Biochemist: The target is a thermonuclease family protein from Algoriphagus: MKRTVLILFFFGLSFYSYSQERHGPYKISKFVDGDTFWIKGENGKAIKIRLTGVDTPEVEWKGLTSEEPFGKEASEFVKKFLKGKKVLLEYDIQRYDRFGRTLAYVYLEDSAFLNAHLLEVGLAQVATFPPNVKYVELFTEIQKKAREEGIGMWR

The starting nanobody, numbered sequentially, is: QVQLQESGGGLVQAGGSLRLSCAASGYTSSISSMGWYRQAPGKEREFVAAIFPIDYTRYADSVKGRFTISRDNAKNTVYLQMNSLKPEDTAVYYCAALSIPRGVKRYWGQGTQVTVSS

Structure prediction before any mutation:
């Protein structure tokens, strides 16, 4: 008695896998501020990371009046987020800025997305510089929600 | 798809306390943050409190110092401890969750009534 086996295609398991080559994991060697930190790269070389696609407030915002300095709050958020963690880096088209910082999308090993979460809590703004546009649509949507709800700097 | 179920609402005298709970079910691994909103009769829904990744919290100015948000990740449940309640806190309280898969999706509970009598 022959049994016919139907091979069902996995529908809905095939998600769009944009090139998500993630490099690491790397240890954090030095915290700087809300969008900048150092990692211990390959061969123990220190590498300065700048978060791609987002911009955190500086500790002191010239020309703006605020009762709550969000630059300090952004720095504390990132420090707590990274504490005791290793990071994975995803690059966009342009790897380095004019200061030689490595431009990266930053994840924890559990896939928590640092760049996105800063926007979610209203501690960063979308900052898109072509050709690095991979997540501009996602980041814009997250910022829109934070703004509509008056979260963080959008109060 | 995420479902949210609130509990813990009711009638309480001014100065009293209540604890709201919101249990999330369904596709909970996609939830990034959870929070509470409230709507008084004749008013727009307003933000009350939220808890974000790494237990980062936010509060509306009107509840700061009186309300505390917390969560139990093992139970996918968020809590709102409401102390020193005032008649102005009377509203339907809604649980909300924000999911960040591909695209941004917000989910709402059905709401639970909180009534503070003077």
């Amino acid at each position: 008695m022959k049994r016919t086996v139907l091979i069902l295609f996995f529908f809905g398991l095939s998600f769009y896998s944009y090139s998500q080559e993630r490099h690491g994991p790397y240890k954090i060697s030095k915290f700087v501020d809300g969008d900048t930190f150092w990692i211990k790269g390959e061969n123990g070389k220190a590498i300065k990371i700048r978060l791609t696609g987002v911009d955190t407030p500086e500790v002191e915002w010239k020309g703006l009046t605020s009762e709550e300095p969000f630059g300090k709050e952004a720095s504390e958020f990132v420090k707590k987020f990274l504490k005791g963690k290793k990071v994975l880096l995803e690059y966009d088209i342009q790897r380095y800025d004019r200061f030689g910082r490595t431009l990266a999308y930053v994840y924890l090993e559990d896939s928590a997305f640092l760049n996105a979460h800063l926007l979610e809590v209203g501690l960063a703004q979308v900052a898109t510089f072509p050709p690095n546009v991979k997540y501009v649509e996602l980041f814009t949507e997250i910022q829109k929600k934070a703004r509509e709800e008056g979260i963080g700097m959008w109060r | 798809q995420v479902q949210l179920q609130e509990s813990g609402g009711g009638l309480v005298q001014a100065g009293g306390s209540l604890r709201l709970s919101c249990a999330a079910s369904g596709y909970t691994s996609s939830i990034s943050s959870m929070g509470w909103y409230r709507q008084a009769p004749g008013k727009e829904r307003e933000f009350v409190a939220a808890i974000f990744p790494i237990d980062y919290t936010r509060y509306a100015d009107s509840v700061k110092g009186r309300f505390t948000i917390s969560r139990d990740n093992a139970k996918n449940t968020v809590y709102l401890q409401m102390n020193s309640l005032k008649p102005e806190d009377t509203a339907v309280y809604y649980c909300a969750a924000l999911s960040i898969p591909r695209g941004v999706k917000r989910y709402w509970g059905q709401g639970t009534q909180v009534t503070v009598s003077s």

Structural biologist: All the structures and binding outcomes here are computed predictions, and none has been measured.

Biochemist: What does S32I/F52I do in the first round?

Structural biologist: Predicted affinity decreases sharply, and no reliable pose emerges. In the parent, the best design so far, S32 in CDR1 hydrogen-bonds to target H117 and E120, while F52 in CDR2 rests against target E120, V121 and I151. Isoleucine offers neither a hydroxyl nor a broad ring, so either loss could matter.

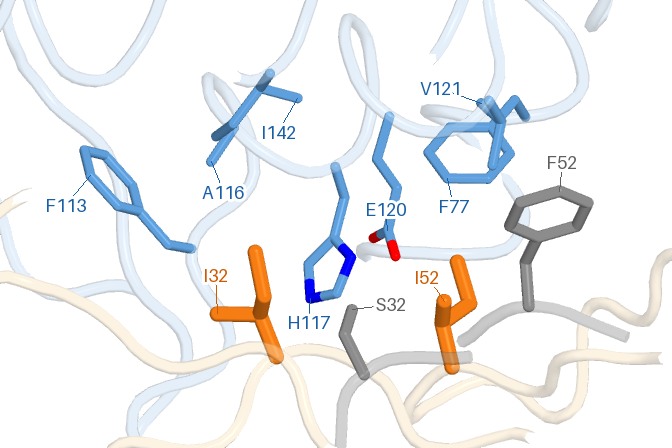
S32I/F52I near target H117, E120 and V121, with old side chains gray, new ones orange and target residues blue. Each close-up shows one of several predicted models, with close polar atoms joined by dashes; a bond that most other predictions lack is treated as absent in the text.

Biochemist: And R58S, in CDR2?

Structural biologist: The predicted effect is positive, so this becomes the parent. Arginine's salt bridge with target E73 goes, but serine packs against target I151, and framework F47 gains contact with target E149. The smaller side chain may let this face settle closer.

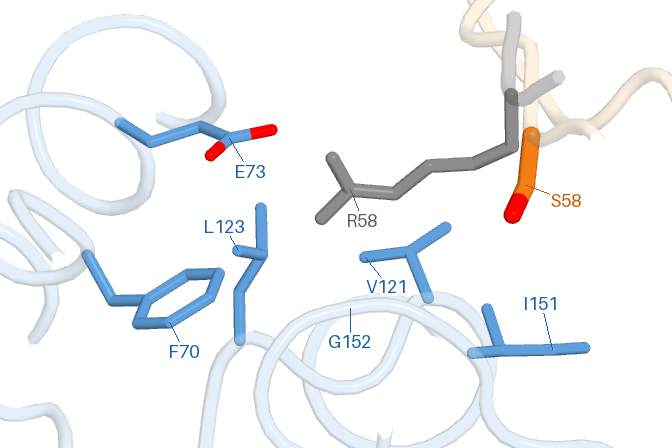
R58S with target E73 and I151.

Biochemist: What about S33K/I54E/V104H?

Structural biologist: That is predicted to be very harmful, leaving no trustworthy pose. In the parent, S33 hydrogen-bonds to target E120, I54 in CDR2 lies against target F77, K80 and F81, and V104 in CDR3 meets target E141, I142 and K145. Charged or polar groups may fit these places poorly, but their effects can't be separated.

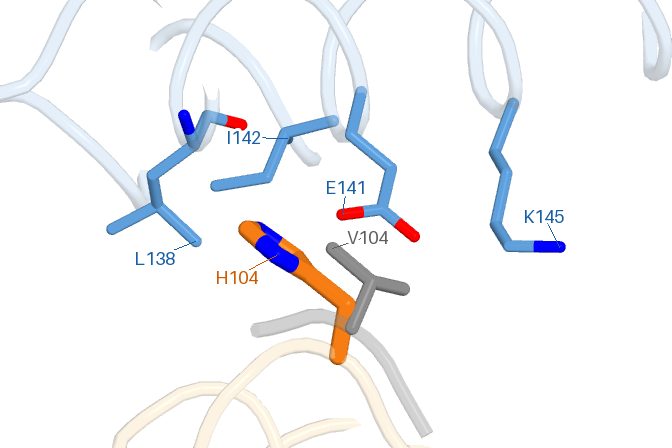
V104H overlaid on the parent's pose, near target E141, I142 and K145.

Biochemist: How does I54F/L98F fare?

Structural biologist: It is predicted to impair binding. F54 still touches target K80 and F81, but loses F77 and the backbone hydrogen bond to K80. In CDR3, F98 keeps target K145 but loses E120. The binder also trades its R106 salt bridge to target E149 for one between its D61 and target R155. The rings may be too bulky.

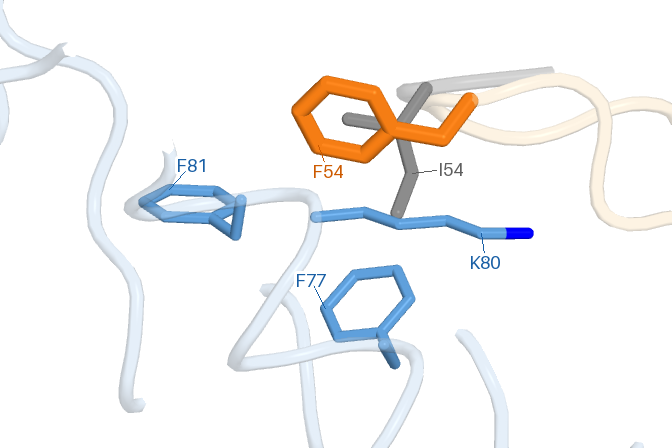
I54F with target F77, K80 and F81.

Biochemist: What happens with L98E?

Structural biologist: The predicted effect is strongly negative, with no dependable pose. Leucine packs against target E120 and K145. Glutamate might pair with the lysine, but repulsion from E120 and the loss of nonpolar surface probably outweigh that.

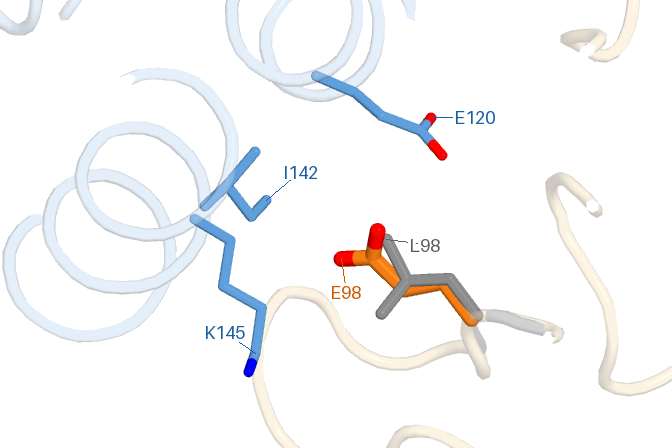
L98E overlaid on the parent's pose, near target E120 and K145.

Biochemist: And I54Y?

Structural biologist: Predicted affinity decreases steeply, and the binder can't be placed with confidence. Isoleucine fits against target F77 and F81, with a backbone hydrogen bond to K80. Together with the phenylalanine variant, this suggests the site accommodates aromatic rings poorly.

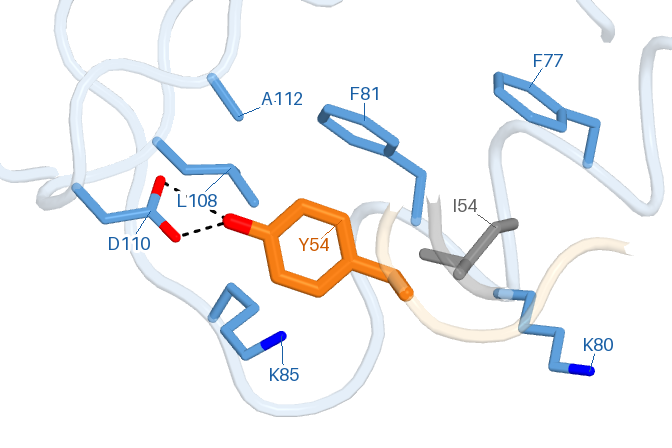
I54Y with target F77, K80 and F81.

Biochemist: What does R102P do in CDR3?

Structural biologist: It is predicted to be helpful and is carried forward. Arginine has no persistent target contact, and proline only grazes target L138, so contacts explain little. Proline may stiffen the loop in a useful shape.

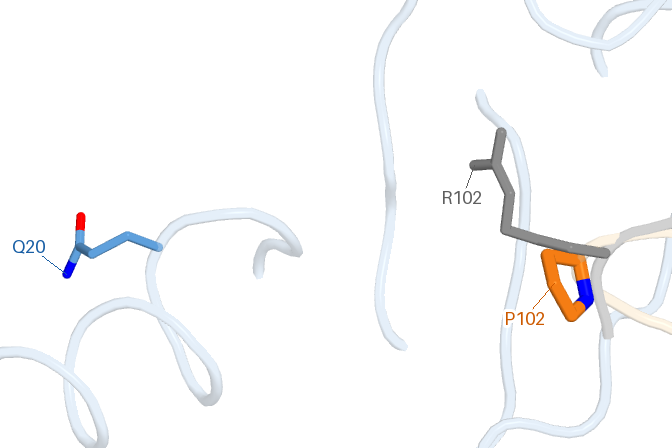
R102P with target Q20.

Biochemist: Next comes F52P/L98R.

Structural biologist: The pair is predicted to impair binding severely, and the pose becomes uncertain. Proline removes the ring covering target V121 and I151, while arginine puts a positive charge where leucine meets target E120 and K145. Either could be responsible.

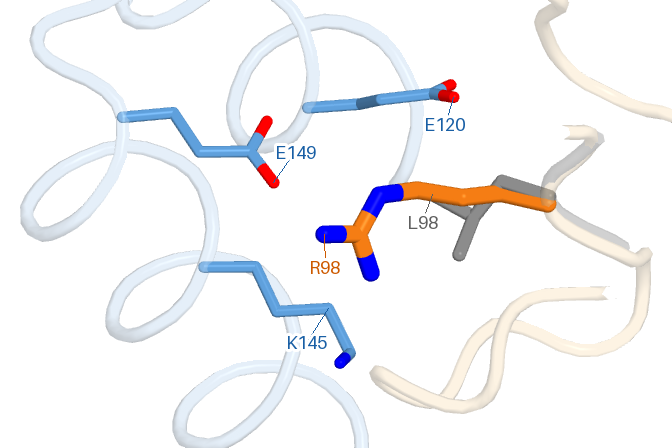
L98R overlaid on the parent's pose, near target E120 and K145.

Biochemist: And S33E/S58F/I100M?

Structural biologist: The predicted effect is heavily negative, without a credible pose. Glutamate would face target E120, formerly the serine's hydrogen-bond partner, and probably repel it. Phenylalanine adds bulk beside target I151, and methionine replaces CDR3's branched contact with target E120 and I142. No single cause is isolated.

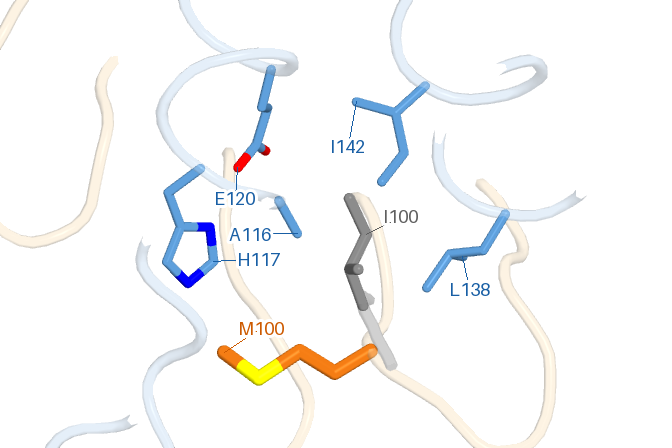
I100M overlaid on the parent's pose, near target E120 and I142.

Biochemist: What about I54M/V104K?

Structural biologist: Predicted affinity decreases greatly, and no firm pose is found. Methionine keeps nonpolar character for target F77 and F81, whereas lysine brings length and charge where valine packs on target E141 and I142. Lysine is the more drastic replacement, though this round can't assign blame.

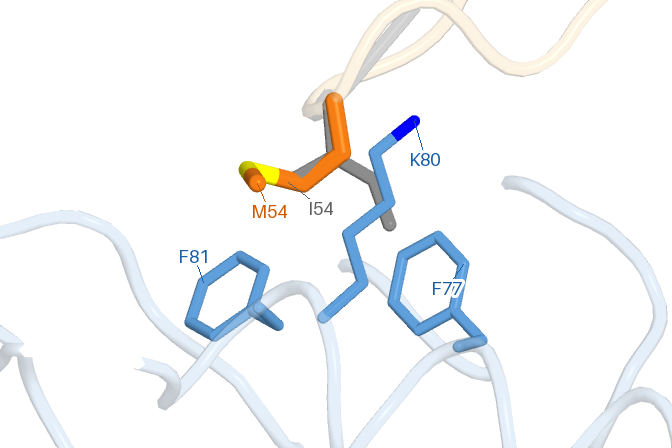
I54M overlaid on the parent's pose, near target F77, K80 and F81.

Biochemist: How does S32G/I54L come out?

Structural biologist: It is predicted to be highly harmful, again with no reliable pose. Glycine removes the serine side chain at the hydrogen bond to target E120 and may loosen CDR1. Leucine changes only the branching against target F77, K80 and F81.

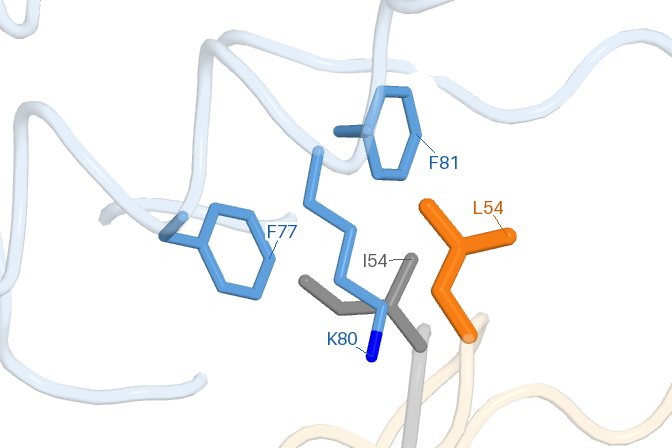
I54L with target F77, K80 and F81.

Biochemist: And P53I/I54L/P101L?

Structural biologist: This combination is predicted to improve binding and becomes the parent. In CDR2, I53 keeps proline's contact with target H117 and adds F77 and F81, while L54 preserves isoleucine's contacts. In CDR3, L101 packs against target F113, which proline only brushes, and I100 gains target A116. Broader hydrophobic coverage is a plausible reason, with credit shared. Leucine's presence here also casts suspicion on S32G in the previous round.

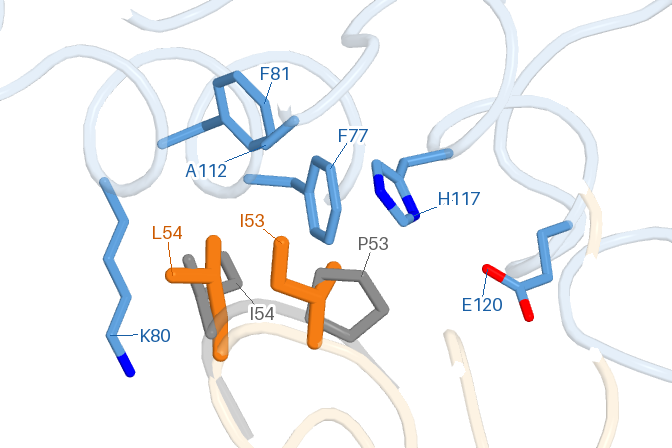
P53I/I54L with target F77, K80, F81 and H117.

Biochemist: What does Y56W/G103S do?

Structural biologist: Predicted affinity increases, and both replacements are kept. In CDR2, tryptophan gives up tyrosine's hydrogen bond and packing with target E73, retains target V121 and L123, and adds E76 and F77. S103 only skims target L138, as glycine does, and binder L98 loses target K145. The wider ring may explain the gain, but it isn't tested alone.

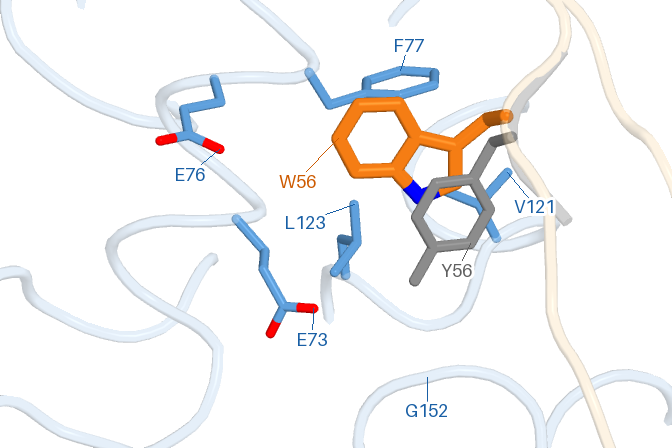
Y56W with target E73, E76, F77, V121 and L123.

Biochemist: And I53D?

Structural biologist: The predicted effect is negative. Isoleucine packs against target F77 and H117, whereas aspartate makes only glancing contact with those and with target F81 and A112. Binder L98 regains target E120 and K145, but a short, charged side chain seems ill suited to this largely nonpolar patch.

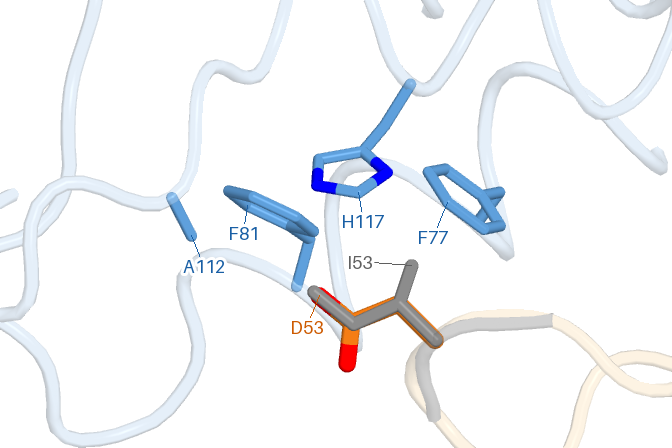
I53D with target F77, F81, A112 and H117.

Biochemist: What about F52L/L101I?

Structural biologist: It is predicted to impair binding badly. L52 holds target V121 but loses E120 and I151, and I101 leaves target F113, merely brushing S111. Binder S58 also loses target I151, and binder I100 exchanges target A116 and I142 for H117. Both replacements are hydrophobic, so shape appears to matter too.

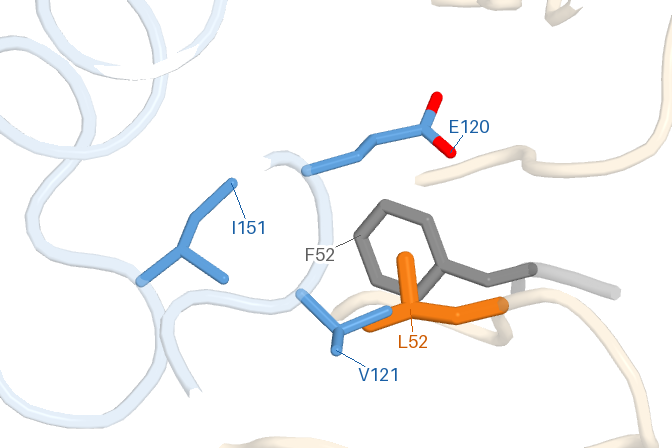
F52L with target E120, V121 and I151.

Biochemist: How does I100K fare?

Structural biologist: Predicted affinity decreases drastically, with no convincing pose. Isoleucine sits against target A116, E120 and I142. Although E120 is acidic, this spot seems to need nonpolar packing, and burying a lysine is probably costly.

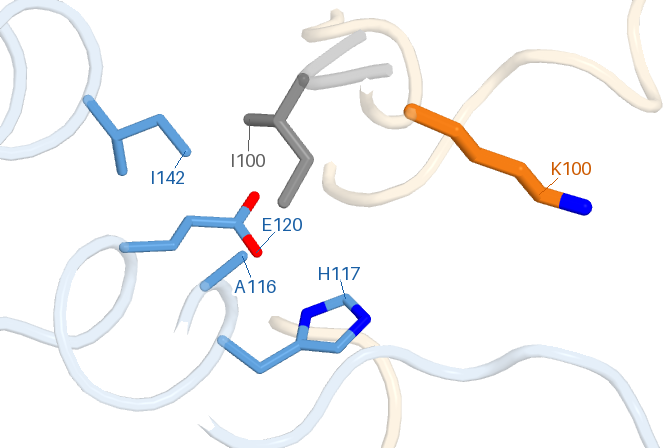
I100K overlaid on the parent's pose, near target A116, E120 and I142.

Biochemist: And L54R/P102V?

Structural biologist: The pair is predicted to be very harmful, and the pose shifts. R54 abandons target F77, K80 and F81 for E73, while V102 loses proline's faint touch on target L138. Binder S58 and L101 lose target I151 and F113, respectively. Arginine may be unwelcome beside K80 and the rings, though removing proline could contribute.

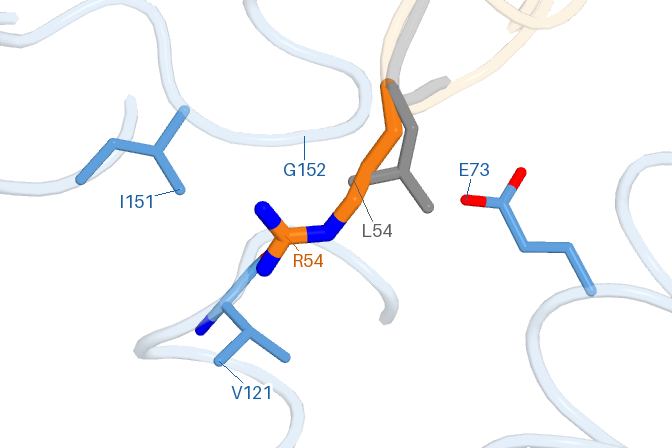
L54R, with the old binder overlaid on the new pose, near target E73, V121 and I151.

Biochemist: What does L54M do?

Structural biologist: It is predicted to be harmless but no better, so leucine stays. Methionine keeps the packing on target F77, K80 and F81 and the backbone hydrogen bond to K80. That points to V104K as the trouble in I54M/V104K, although the parent has since changed.

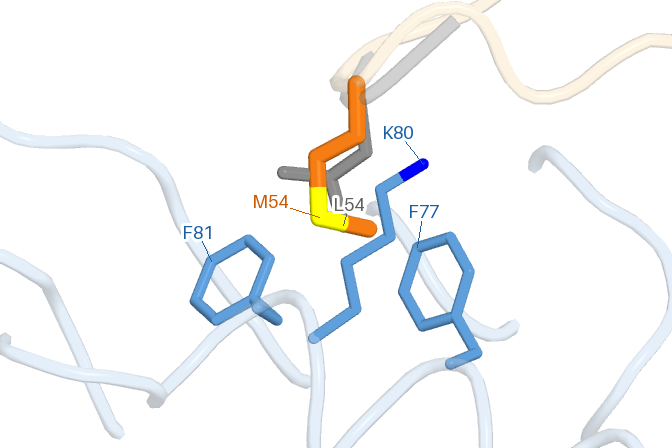
L54M with target F77, K80 and F81.

Biochemist: Which design is best overall?

Structural biologist: The one carrying P53I/I54L/Y56W/R58S/P101L/R102P/G103S, with a confidently modelled interface and predicted binding far better than the start: QVQLQESGGGLVQAGGSLRLSCAASGYTSSISSMGWYRQAPGKEREFVAAIFILDWTSYADSVKGRFTISRDNAKNTVYLQMNSLKPEDTAVYYCAALSILPSVKRYWGQGTQVTVSS

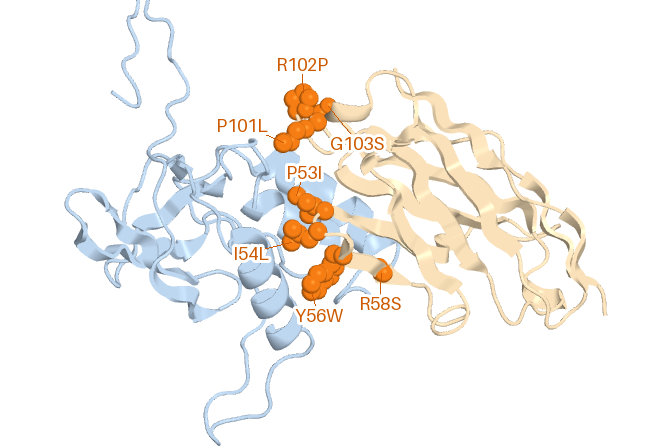
The final complex, with the target pale blue, the binder pale orange and side chains differing from the start as orange spheres.

Biochemist: So what does this target want from a binder?

Structural biologist: The predictions favor hydrophobic side chains shaped to a mostly helical surface. In CDR2, that means aromatic F52 over target V121 and I151, aliphatic I53 against target F77 and H117, leucine or methionine at 54 against target F77 and F81, and broad W56 reaching target L123. A small S58 is preferred to arginine, despite the lost salt bridge. In CDR3, they favor I100 and V104 around target I142, L101 on target F113, and proline at 102.

Polar contacts persist alongside this packing: binder S32 and S33 hydrogen-bond to target E120, and framework Y37 and CDR3's R106 engage target E149.

The predictions argue against aspartate at binder position 53, glutamate at 98, lysine at 100 and tyrosine at 54. From combined replacements, and so less certainly, they also discourage shrinking F52, replacing either CDR1 serine, and putting charge at 54 or 104.